The starting design was an 89-residue helical minibinder set against the BRCT domain of DNA ligase from Acanthamoeba polyphaga mimivirus. All structures and binding effects described here were computed, not measured in a laboratory.

Target sequence: NSEGIFQNQTVVFTGFRNADWQKFIENEGGKVSGSVSKNTSLLVYNDGEESSAKYQKAKQLGIKTMTKSSFSKKFEK

Starting binder: SLSLEEREVREAYRRNRRLFLRLFRYFLREVARQAGGKLRAAAEELLADIAGLPDEIVLYSAIDFFEENPEEFREFMRLFRREEARLAQ

The predicted pose of the binder on its target:
């Protein structure tokens, strides 16, 4: 049963870490990885940090990106 | 601001793209053979990920890998410079 918000999704954070967000993603059927790959579903990056290698790889591979602020607004209370 | 690793890797890539890419793949294979734990896993996963990908994506992958692994960065750059000098003879 694949009912979690992040079911079968791999999320990468760049420029920061957040244990609570990792736990939330895992509880919702996903996982957090340390590197961007072809299998990455979402990259969450620090606002304004659009020159990192992880960000550029994600953009070239067509991987969805979201700022840290946007992620917080969408998924935190 | 650019890390030391990113600046040096980009410069090496620009100086000799073909050498850089060949040595990076060779280096990852050697790390996968000799290392253990997270480093071995990272090298193995990266080799699989970059297979068949465009040069620029391999460049970004190299930057990310070396920023996370400074000792490997230093070893790779020593190898790259040595091979670069050999080819200049």
């Amino acid at each position: 049963n694949s009912e979690g918000i992040f079911q079968n999704q791999t999320v990468v954070f760049t420029g920061f870490r957040n244990a609570d967000w990792q736990k939330f993603i895992e509880n919702e059927g996903g996982k957090v990885s340390g590197s961007v790959s072809k299998n990455t579903s979402l990259l969450v990056y620090n606002d304004g940090e659009e020159s990192s290698a992880k960000y550029q790889k994600a953009k070239q591979l067509g991987i969805k990106t979201m700022t840290k602020s946007s992620f917080s607004k969408k998924f935190e209370k | 601001s650019l890390s030391l690793e990113e600046r040096e890797v980009r410069e090496a890539y620009r100086r000799n793209r073909r050498l850089f890419l060949r040595l990076f793949r060779y280096f990852l294979r050697e790390v996968a053979r000799q290392a253990g734990g997270k480093l071995r896993a990272a090298a193995e996963e990266l080799l699989a990920d970059i297979a068949g990908l465009p040069d620029e994506i391999v460049l970004y992958s190299a930057i990310d890998f070396f920023e996370e692994n400074p000792e490997e960065f230093r070893e790779f750059m020593r190898l790259f410079r040595r091979e670069e000098a050999r080819l200049a003879q």

The binder's fourth helix laid Ile57, Tyr60, Ser61, Ile63, Asp64 and Glu68 along a helical stretch of the target, from Ala53 to Leu61. Asp49, in the third helix, and Leu53, in the following loop, reached the target loop around Lys38. Below, residues belong to the binder unless marked as the target's.

## Trial 1: Leu53Tyr/Asp64Val

Leu53 rested against target Lys38, and Asp64 formed a salt bridge with target Lys54. The Leu53Tyr/Asp64Val variant was predicted to associate far less readily than the starting design. It could not be placed reliably. Losing the charge pair was a plausible cause, although the bulkier tyrosine may have contributed.

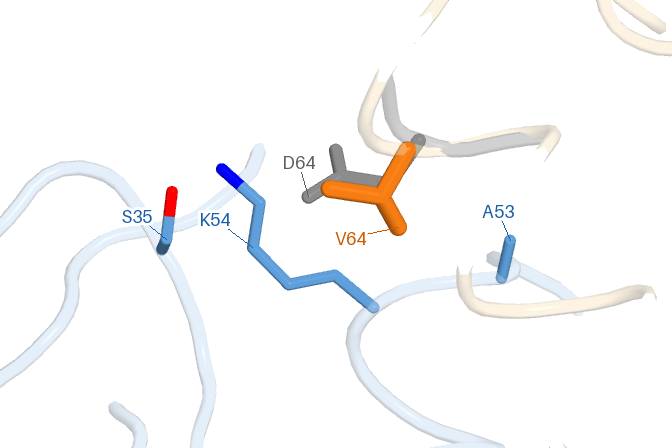
Asp64Val near target Ser35, Ala53 and Lys54, with the old side chain gray, the new one orange and target residues blue. Each close-up shows one of several predicted models, with close polar atoms joined by dashes; the text counts only contacts that most of the models share.

## Trial 2: Tyr60Gly

Tyr60 lay across target Ala53, Gln56, Lys57 and Gln60, hydrogen bonding to that Gln56. With Tyr60Gly, the predicted hold on the target loosened greatly, and no dependable arrangement emerged. Glycine probably cost both the ring's broad packing surface and some helix stability.

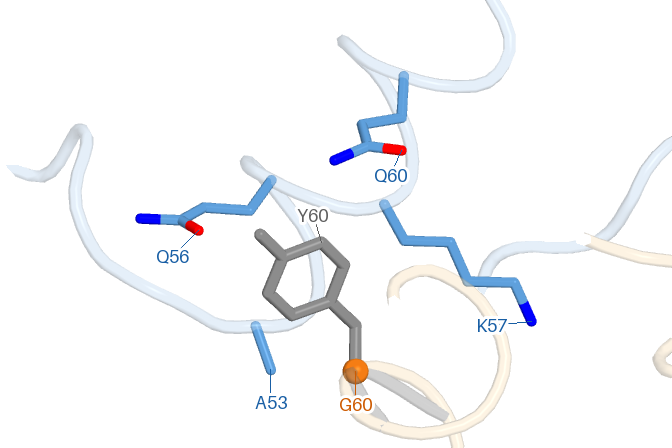
Tyr60Gly laid onto the earlier pose, with target Ala53, Gln56, Lys57 and Gln60.

## Trial 3: Glu56Leu

Glu56, in the fourth helix, only grazed target Gln60. The Glu56Leu variant showed sharply reduced predicted binding, and its placement was uncertain. So faint a contact did not explain this, though negative charge may have helped near a lysine-rich surface.

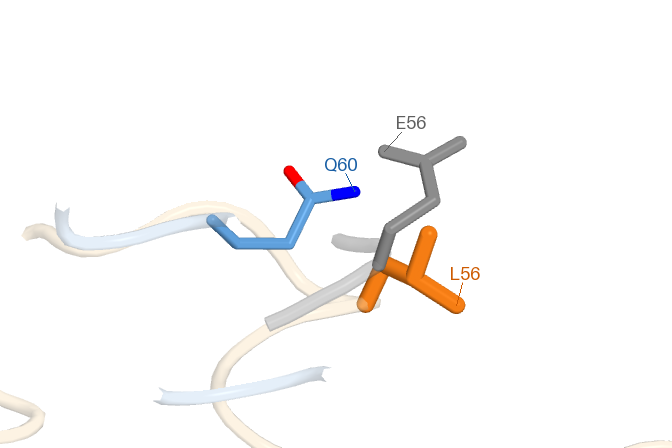
Glu56Leu beside target Gln60.

## Trial 4: Arg10Tyr/Ser61Trp

Arg10, in the first helix, brushed target Gln56, while Ser61 hydrogen bonded to target Lys57. Modelled in complex, Arg10Tyr/Ser61Trp seemed about equal to the starting design and was not kept.

The tryptophan covered target Lys57, Gln60 and Leu61, while the tyrosine found no lasting partner. The binder shifted, gaining hydrogen bonds through Ser1 and Glu6 but losing Asp49's contacts with target Ser37, Lys38 and Lys57. Gains and losses may have cancelled.

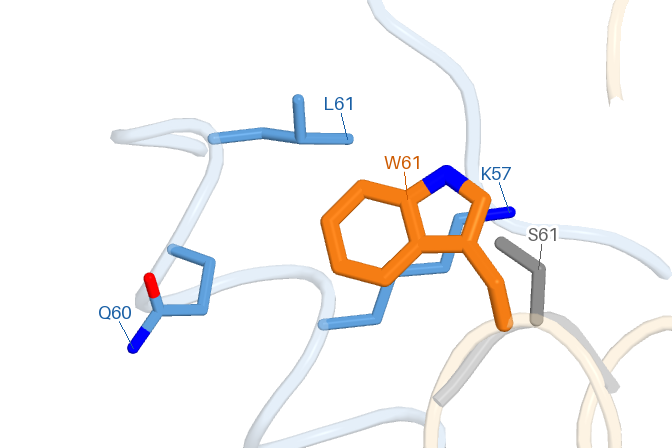
Ser61Trp with target Lys57, Gln60 and Leu61.

## Trial 5: Leu46Met/Glu68Lys

Leu46, in the third helix, hardly reached target Lys57, and Glu68 formed a salt bridge with target Lys54. For predicted binding, Leu46Met/Glu68Lys was harmful. Met46 made no stable contact. Lys68 hydrogen bonded to the target's Gly34 backbone and Ser35, but sat near target Lys54, suggesting that repulsion outweighed the new bonds.

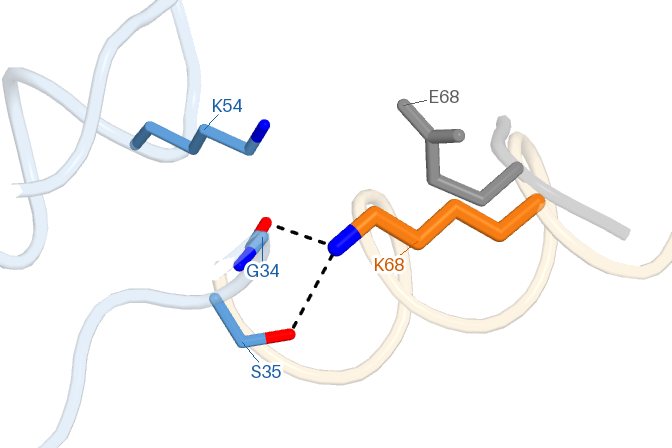
Glu68Lys with target Gly34, Ser35 and Lys54.

## Trial 6: Ser61Glu

Ser61Glu put a carboxylate in place of the hydroxyl bonded to target Lys57. The variant was predicted to associate much less readily, with no trustworthy placement. A salt bridge might have been expected, but Asp49 already paired with that lysine, and another acid nearby may have repelled it.

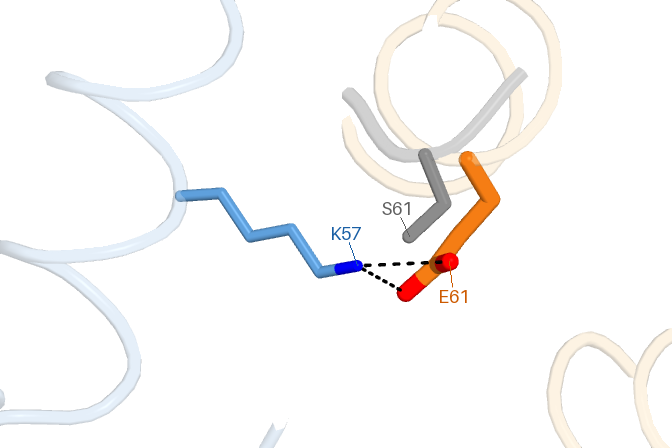
Ser61Glu beside target Lys57.

## Trial 7: Ile57Val

Ile57 nestled against target Lys57, Gln60 and Leu61. With Ile57Val, the computed hold tightened, making this the best design so far. Valine touched the same residues, so the contacts offered no clear explanation. Perhaps the shorter hydrophobic side chain fitted more comfortably.

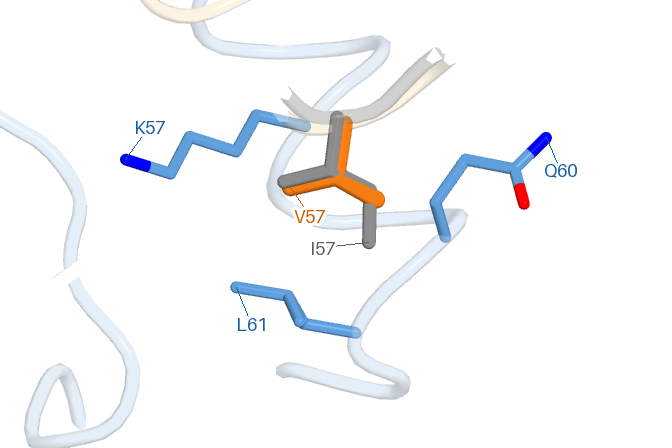
Ile57Val with target Lys57, Gln60 and Leu61.

## Trial 8: Tyr60Trp/Asp64Pro

With Val57 carried forward, Tyr60 lay against target Gln56, Lys57 and Gln60, and Asp64 still paired with target Lys54. The Tyr60Trp/Asp64Pro variant showed greatly reduced predicted binding. Both new residues touched the target, but the salt bridge vanished, as did packing on target Lys38 and Leu61 by Leu53 and Val57. Proline may also have distorted the helix, though neither change was tested alone.

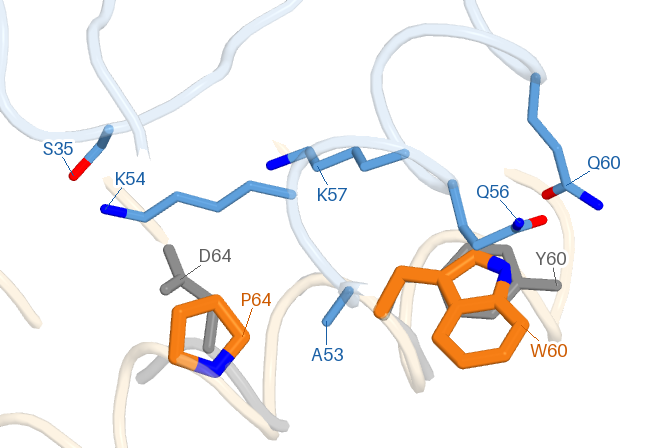
Tyr60Trp/Asp64Pro with target Ser35, Ala53, Lys54, Gln56, Lys57 and Gln60.

## Trial 9: Ser61Tyr

Ser61Tyr replaced the small hydrogen-bonding partner of target Lys57 with an aromatic ring. The modelled variant seemed a weaker binder than the best design so far. Tyrosine leaned on that lysine, but the binder shifted and Asp49 lost its contacts, as in trial 4. New packing by Leu2 and Glu6 against target Ser52 apparently fell short of compensating.

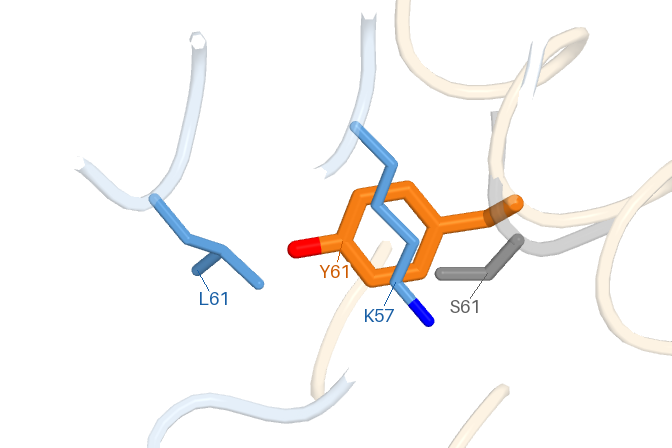
Ser61Tyr with target Lys57 and Leu61.

## Trial 10: Ala48Trp/Tyr60Asn

Ala48, in the third helix, skimmed target Lys38, while Tyr60 covered the target helix. Ala48Trp/Tyr60Asn was very harmful to predicted binding and left no reliable pose. Loss of the ring at position 60 would fit trial 2, but the added tryptophan could also have interfered.

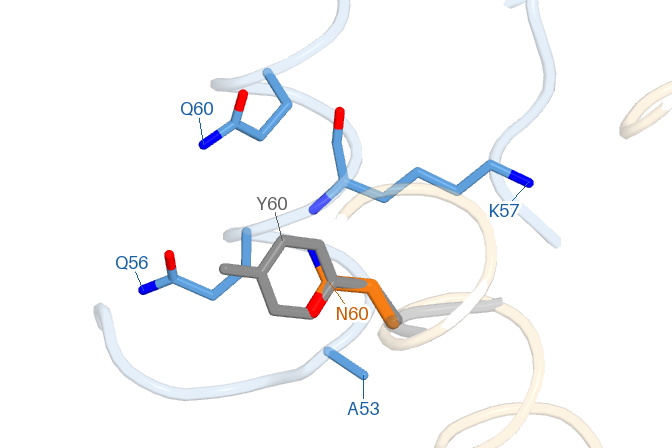
Tyr60Asn laid onto the earlier pose, with target Ala53, Gln56, Lys57 and Gln60.

## Trial 11: Glu56Gln/Ile63Met

In the best design so far, Glu56 hydrogen bonded to target Gln60 and Ile63 sat against target Ala53. Glu56Gln/Ile63Met was predicted to associate less readily. Both contacts faded to light touches. Either the lost charge or methionine's more flexible shape could have been responsible.

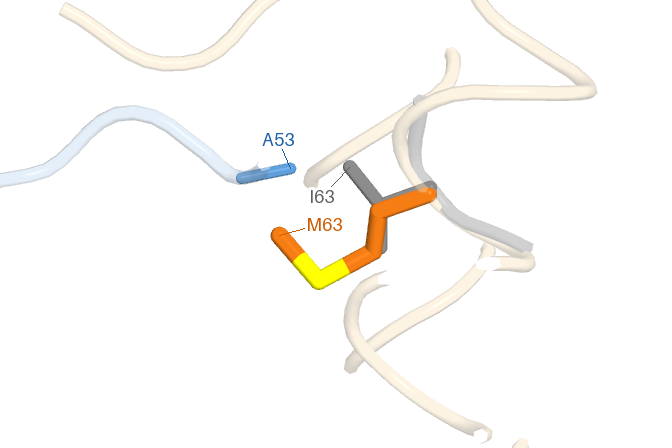
Ile63Met beside target Ala53.

## Trial 12: Asp49Tyr

Asp49 touched target Ser37, hydrogen bonded with target Lys38 and formed a salt bridge with target Lys57. With Asp49Tyr, the predicted hold loosened drastically, and the binder had no convincing placement. A large neutral ring probably could not link the target's loop and helix as the short carboxylate had.

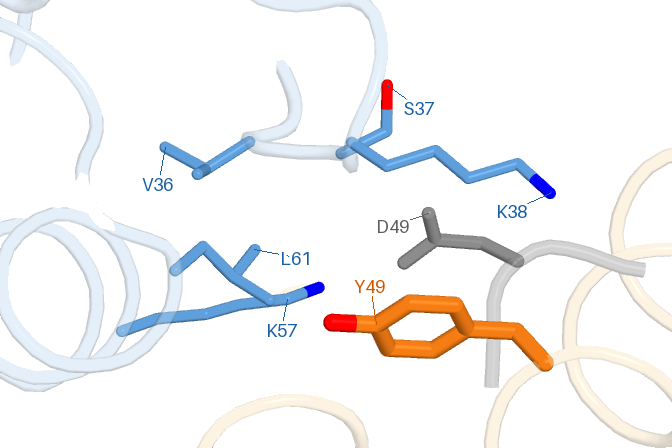
Asp49Tyr with target Val36, Ser37, Lys38, Lys57 and Leu61.

## Trial 13: Glu56Asp

Glu56Asp shortened the acid bonded to target Gln60. The variant showed essentially unchanged predicted binding and was not kept. Asp56 made no persistent contact, while Arg10 gained a hydrogen bond to target Gln56 and Tyr60 reached target Ala53. Alongside the leucine and glutamine results, this suggested that charge mattered more here than the particular bond.

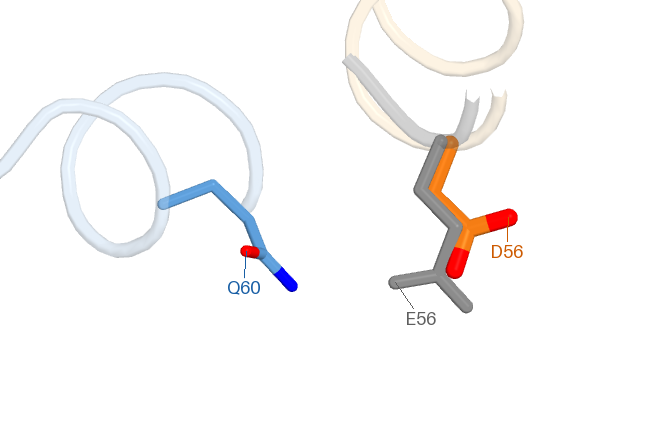
Glu56Asp beside target Gln60.

## Trial 14: Ile63Thr

Ile63Thr put a smaller, polar residue where isoleucine met target Ala53. In the modelled complex, the variant appeared to be a weaker binder. Threonine kept the contact, but its hydroxyl was probably a poorer match for alanine's methyl group.

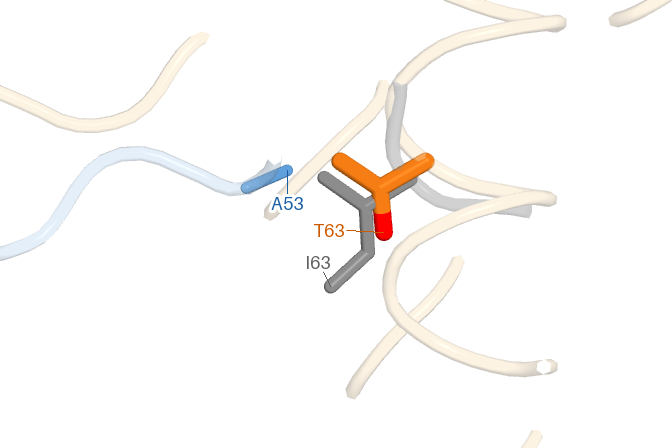
Ile63Thr beside target Ala53.

## Trial 15: Glu68Lys

Glu68 by now only brushed target Lys54. On its own, Glu68Lys harmed predicted binding. The lysine again bonded to target Gly34 and Ser35 while approaching target Lys54, which supported repulsion between like charges as the explanation for trial 5.

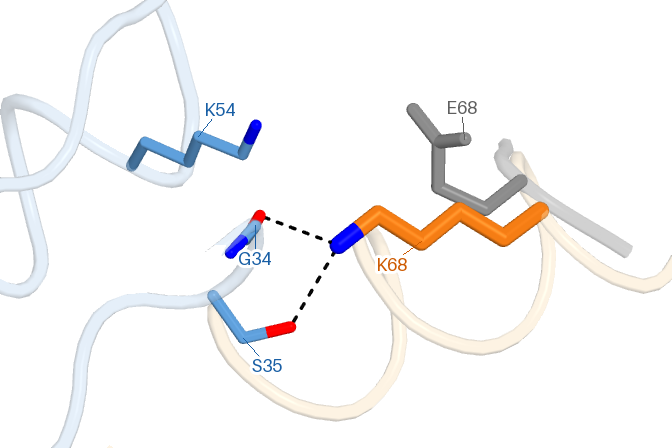
Glu68Lys near target Gly34, Ser35 and Lys54.

## Trial 16: Asp64Gly

Asp64Gly removed the side chain that packed and paired with target Lys54. The variant was computed to associate far less readily. Glycine made no lasting contact, Leu53 left target Lys38 and Glu56 left target Gln60, although Arg10 and Tyr60 gained contacts. The missing salt bridge, also removed in trials 1 and 8, was a likely cause, perhaps along with a floppier helix.

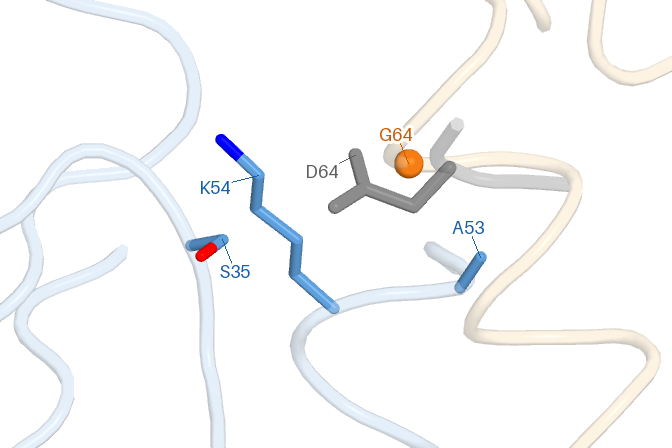
Asp64Gly with target Ser35, Ala53 and Lys54.

## Trial 17: Asp49Ala

Asp49 tied together target Ser37, Lys38 and Lys57. With Asp49Ala, the predicted hold slackened severely and no dependable pose remained. Since small alanine fared like bulky tyrosine, the carboxylate itself was probably what counted.

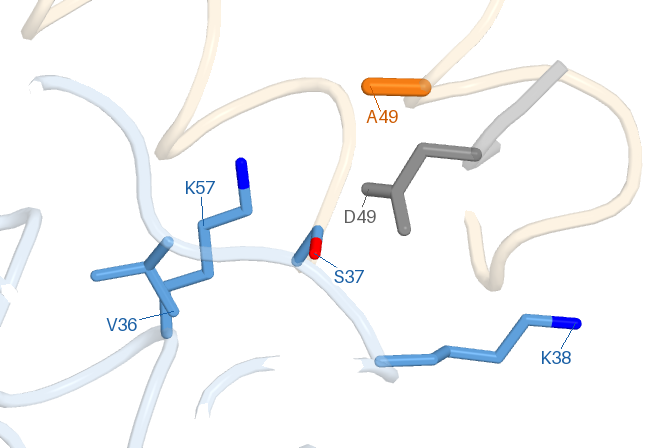
Asp49Ala with target Val36, Ser37, Lys38 and Lys57.

## Trial 18: Glu6Asp/Leu53Ser

Glu6, in the first helix, grazed target Ser51, and Leu53 rested on target Lys38. The Glu6Asp/Leu53Ser variant showed improved predicted binding and became the best design so far.

Both new residues touched the target only lightly. However, Ala51's backbone gained a hydrogen bond to target Lys38, Arg10 bonded to target Gln56 and Tyr60 met target Ala53, while Glu56 lost its bond to target Gln60. Serine may have let the loop settle against the lysine, but neither change could be credited alone.

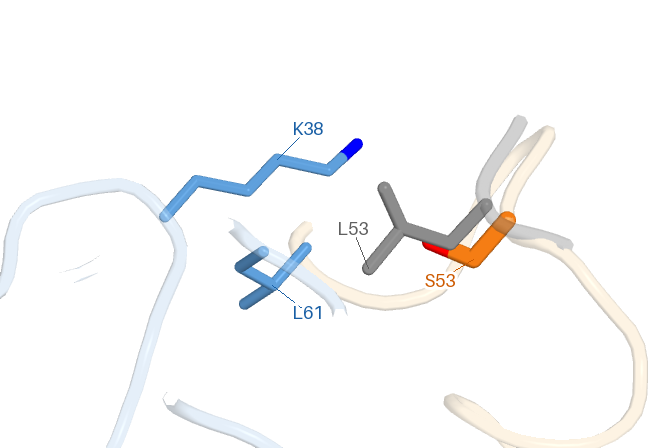
Leu53Ser with target Lys38 and Leu61.

## Trial 19: Asp49Tyr/Tyr60Ser

Asp49 still linked the target's loop and helix, and Tyr60 covered target Ala53, Gln56 and Lys57. When modelled, Asp49Tyr/Tyr60Ser seemed a far weaker binder and could not be positioned with confidence. Both losses probably contributed, since each position had been sensitive alone.

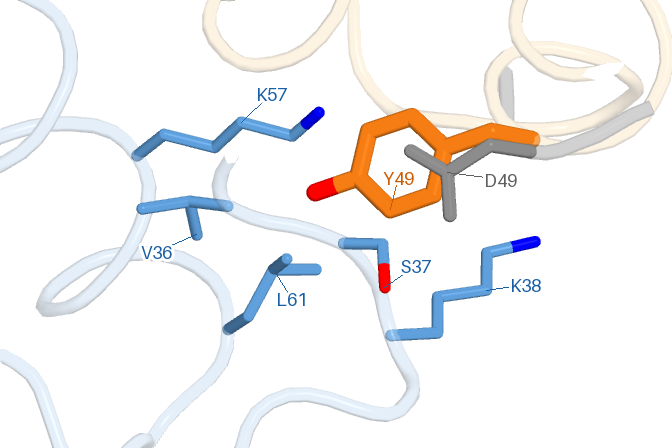
Asp49Tyr laid onto the earlier pose, with target Val36, Ser37, Lys38, Lys57 and Leu61.

## The resulting design

The best design overall carried Glu6Asp/Leu53Ser/Ile57Val. It was predicted to bind far better than the starting design, with a confidently modelled interface.

Final binder: SLSLEDREVREAYRRNRRLFLRLFRYFLREVARQAGGKLRAAAEELLADIAGSPDEVVLYSAIDFFEENPEEFREFMRLFRREEARLAQ

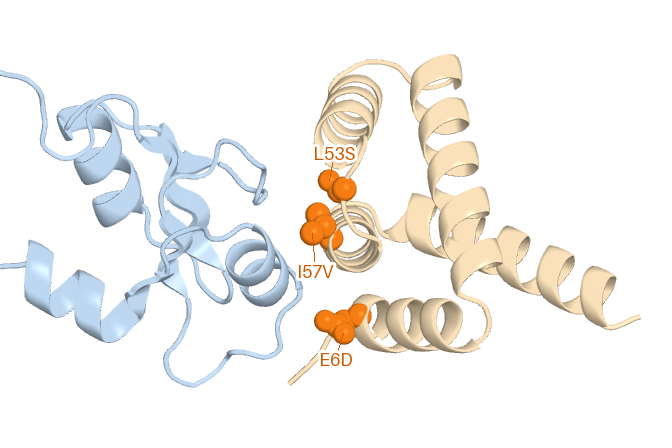
The whole final complex, with the target pale blue, the binder pale orange and the Glu6Asp/Leu53Ser/Ile57Val side chains as orange spheres.

The predictions favored acids facing the target's lysines: Asp49 between the target's Lys38 backbone and Lys57, and Asp64 against target Lys54. Along the fourth helix they favored aromatic Tyr60, compact hydrophobic Val57, small polar Ser61 and nonpolar Ile63, with either acid at position 56. At the edges, they preferred Asp6 and Ser53, tested only as a pair.

They argued against removing the acids at 49 and 64 or the ring at 60, neutralizing position 56, and placing lysine at 68 near target Lys54. Position 61 was best kept free of glutamate and of large rings, which came with a shifted binder and a disengaged Asp49. The predicted gains came from modestly smaller side chains around an intact set of charge pairs and aromatic packing.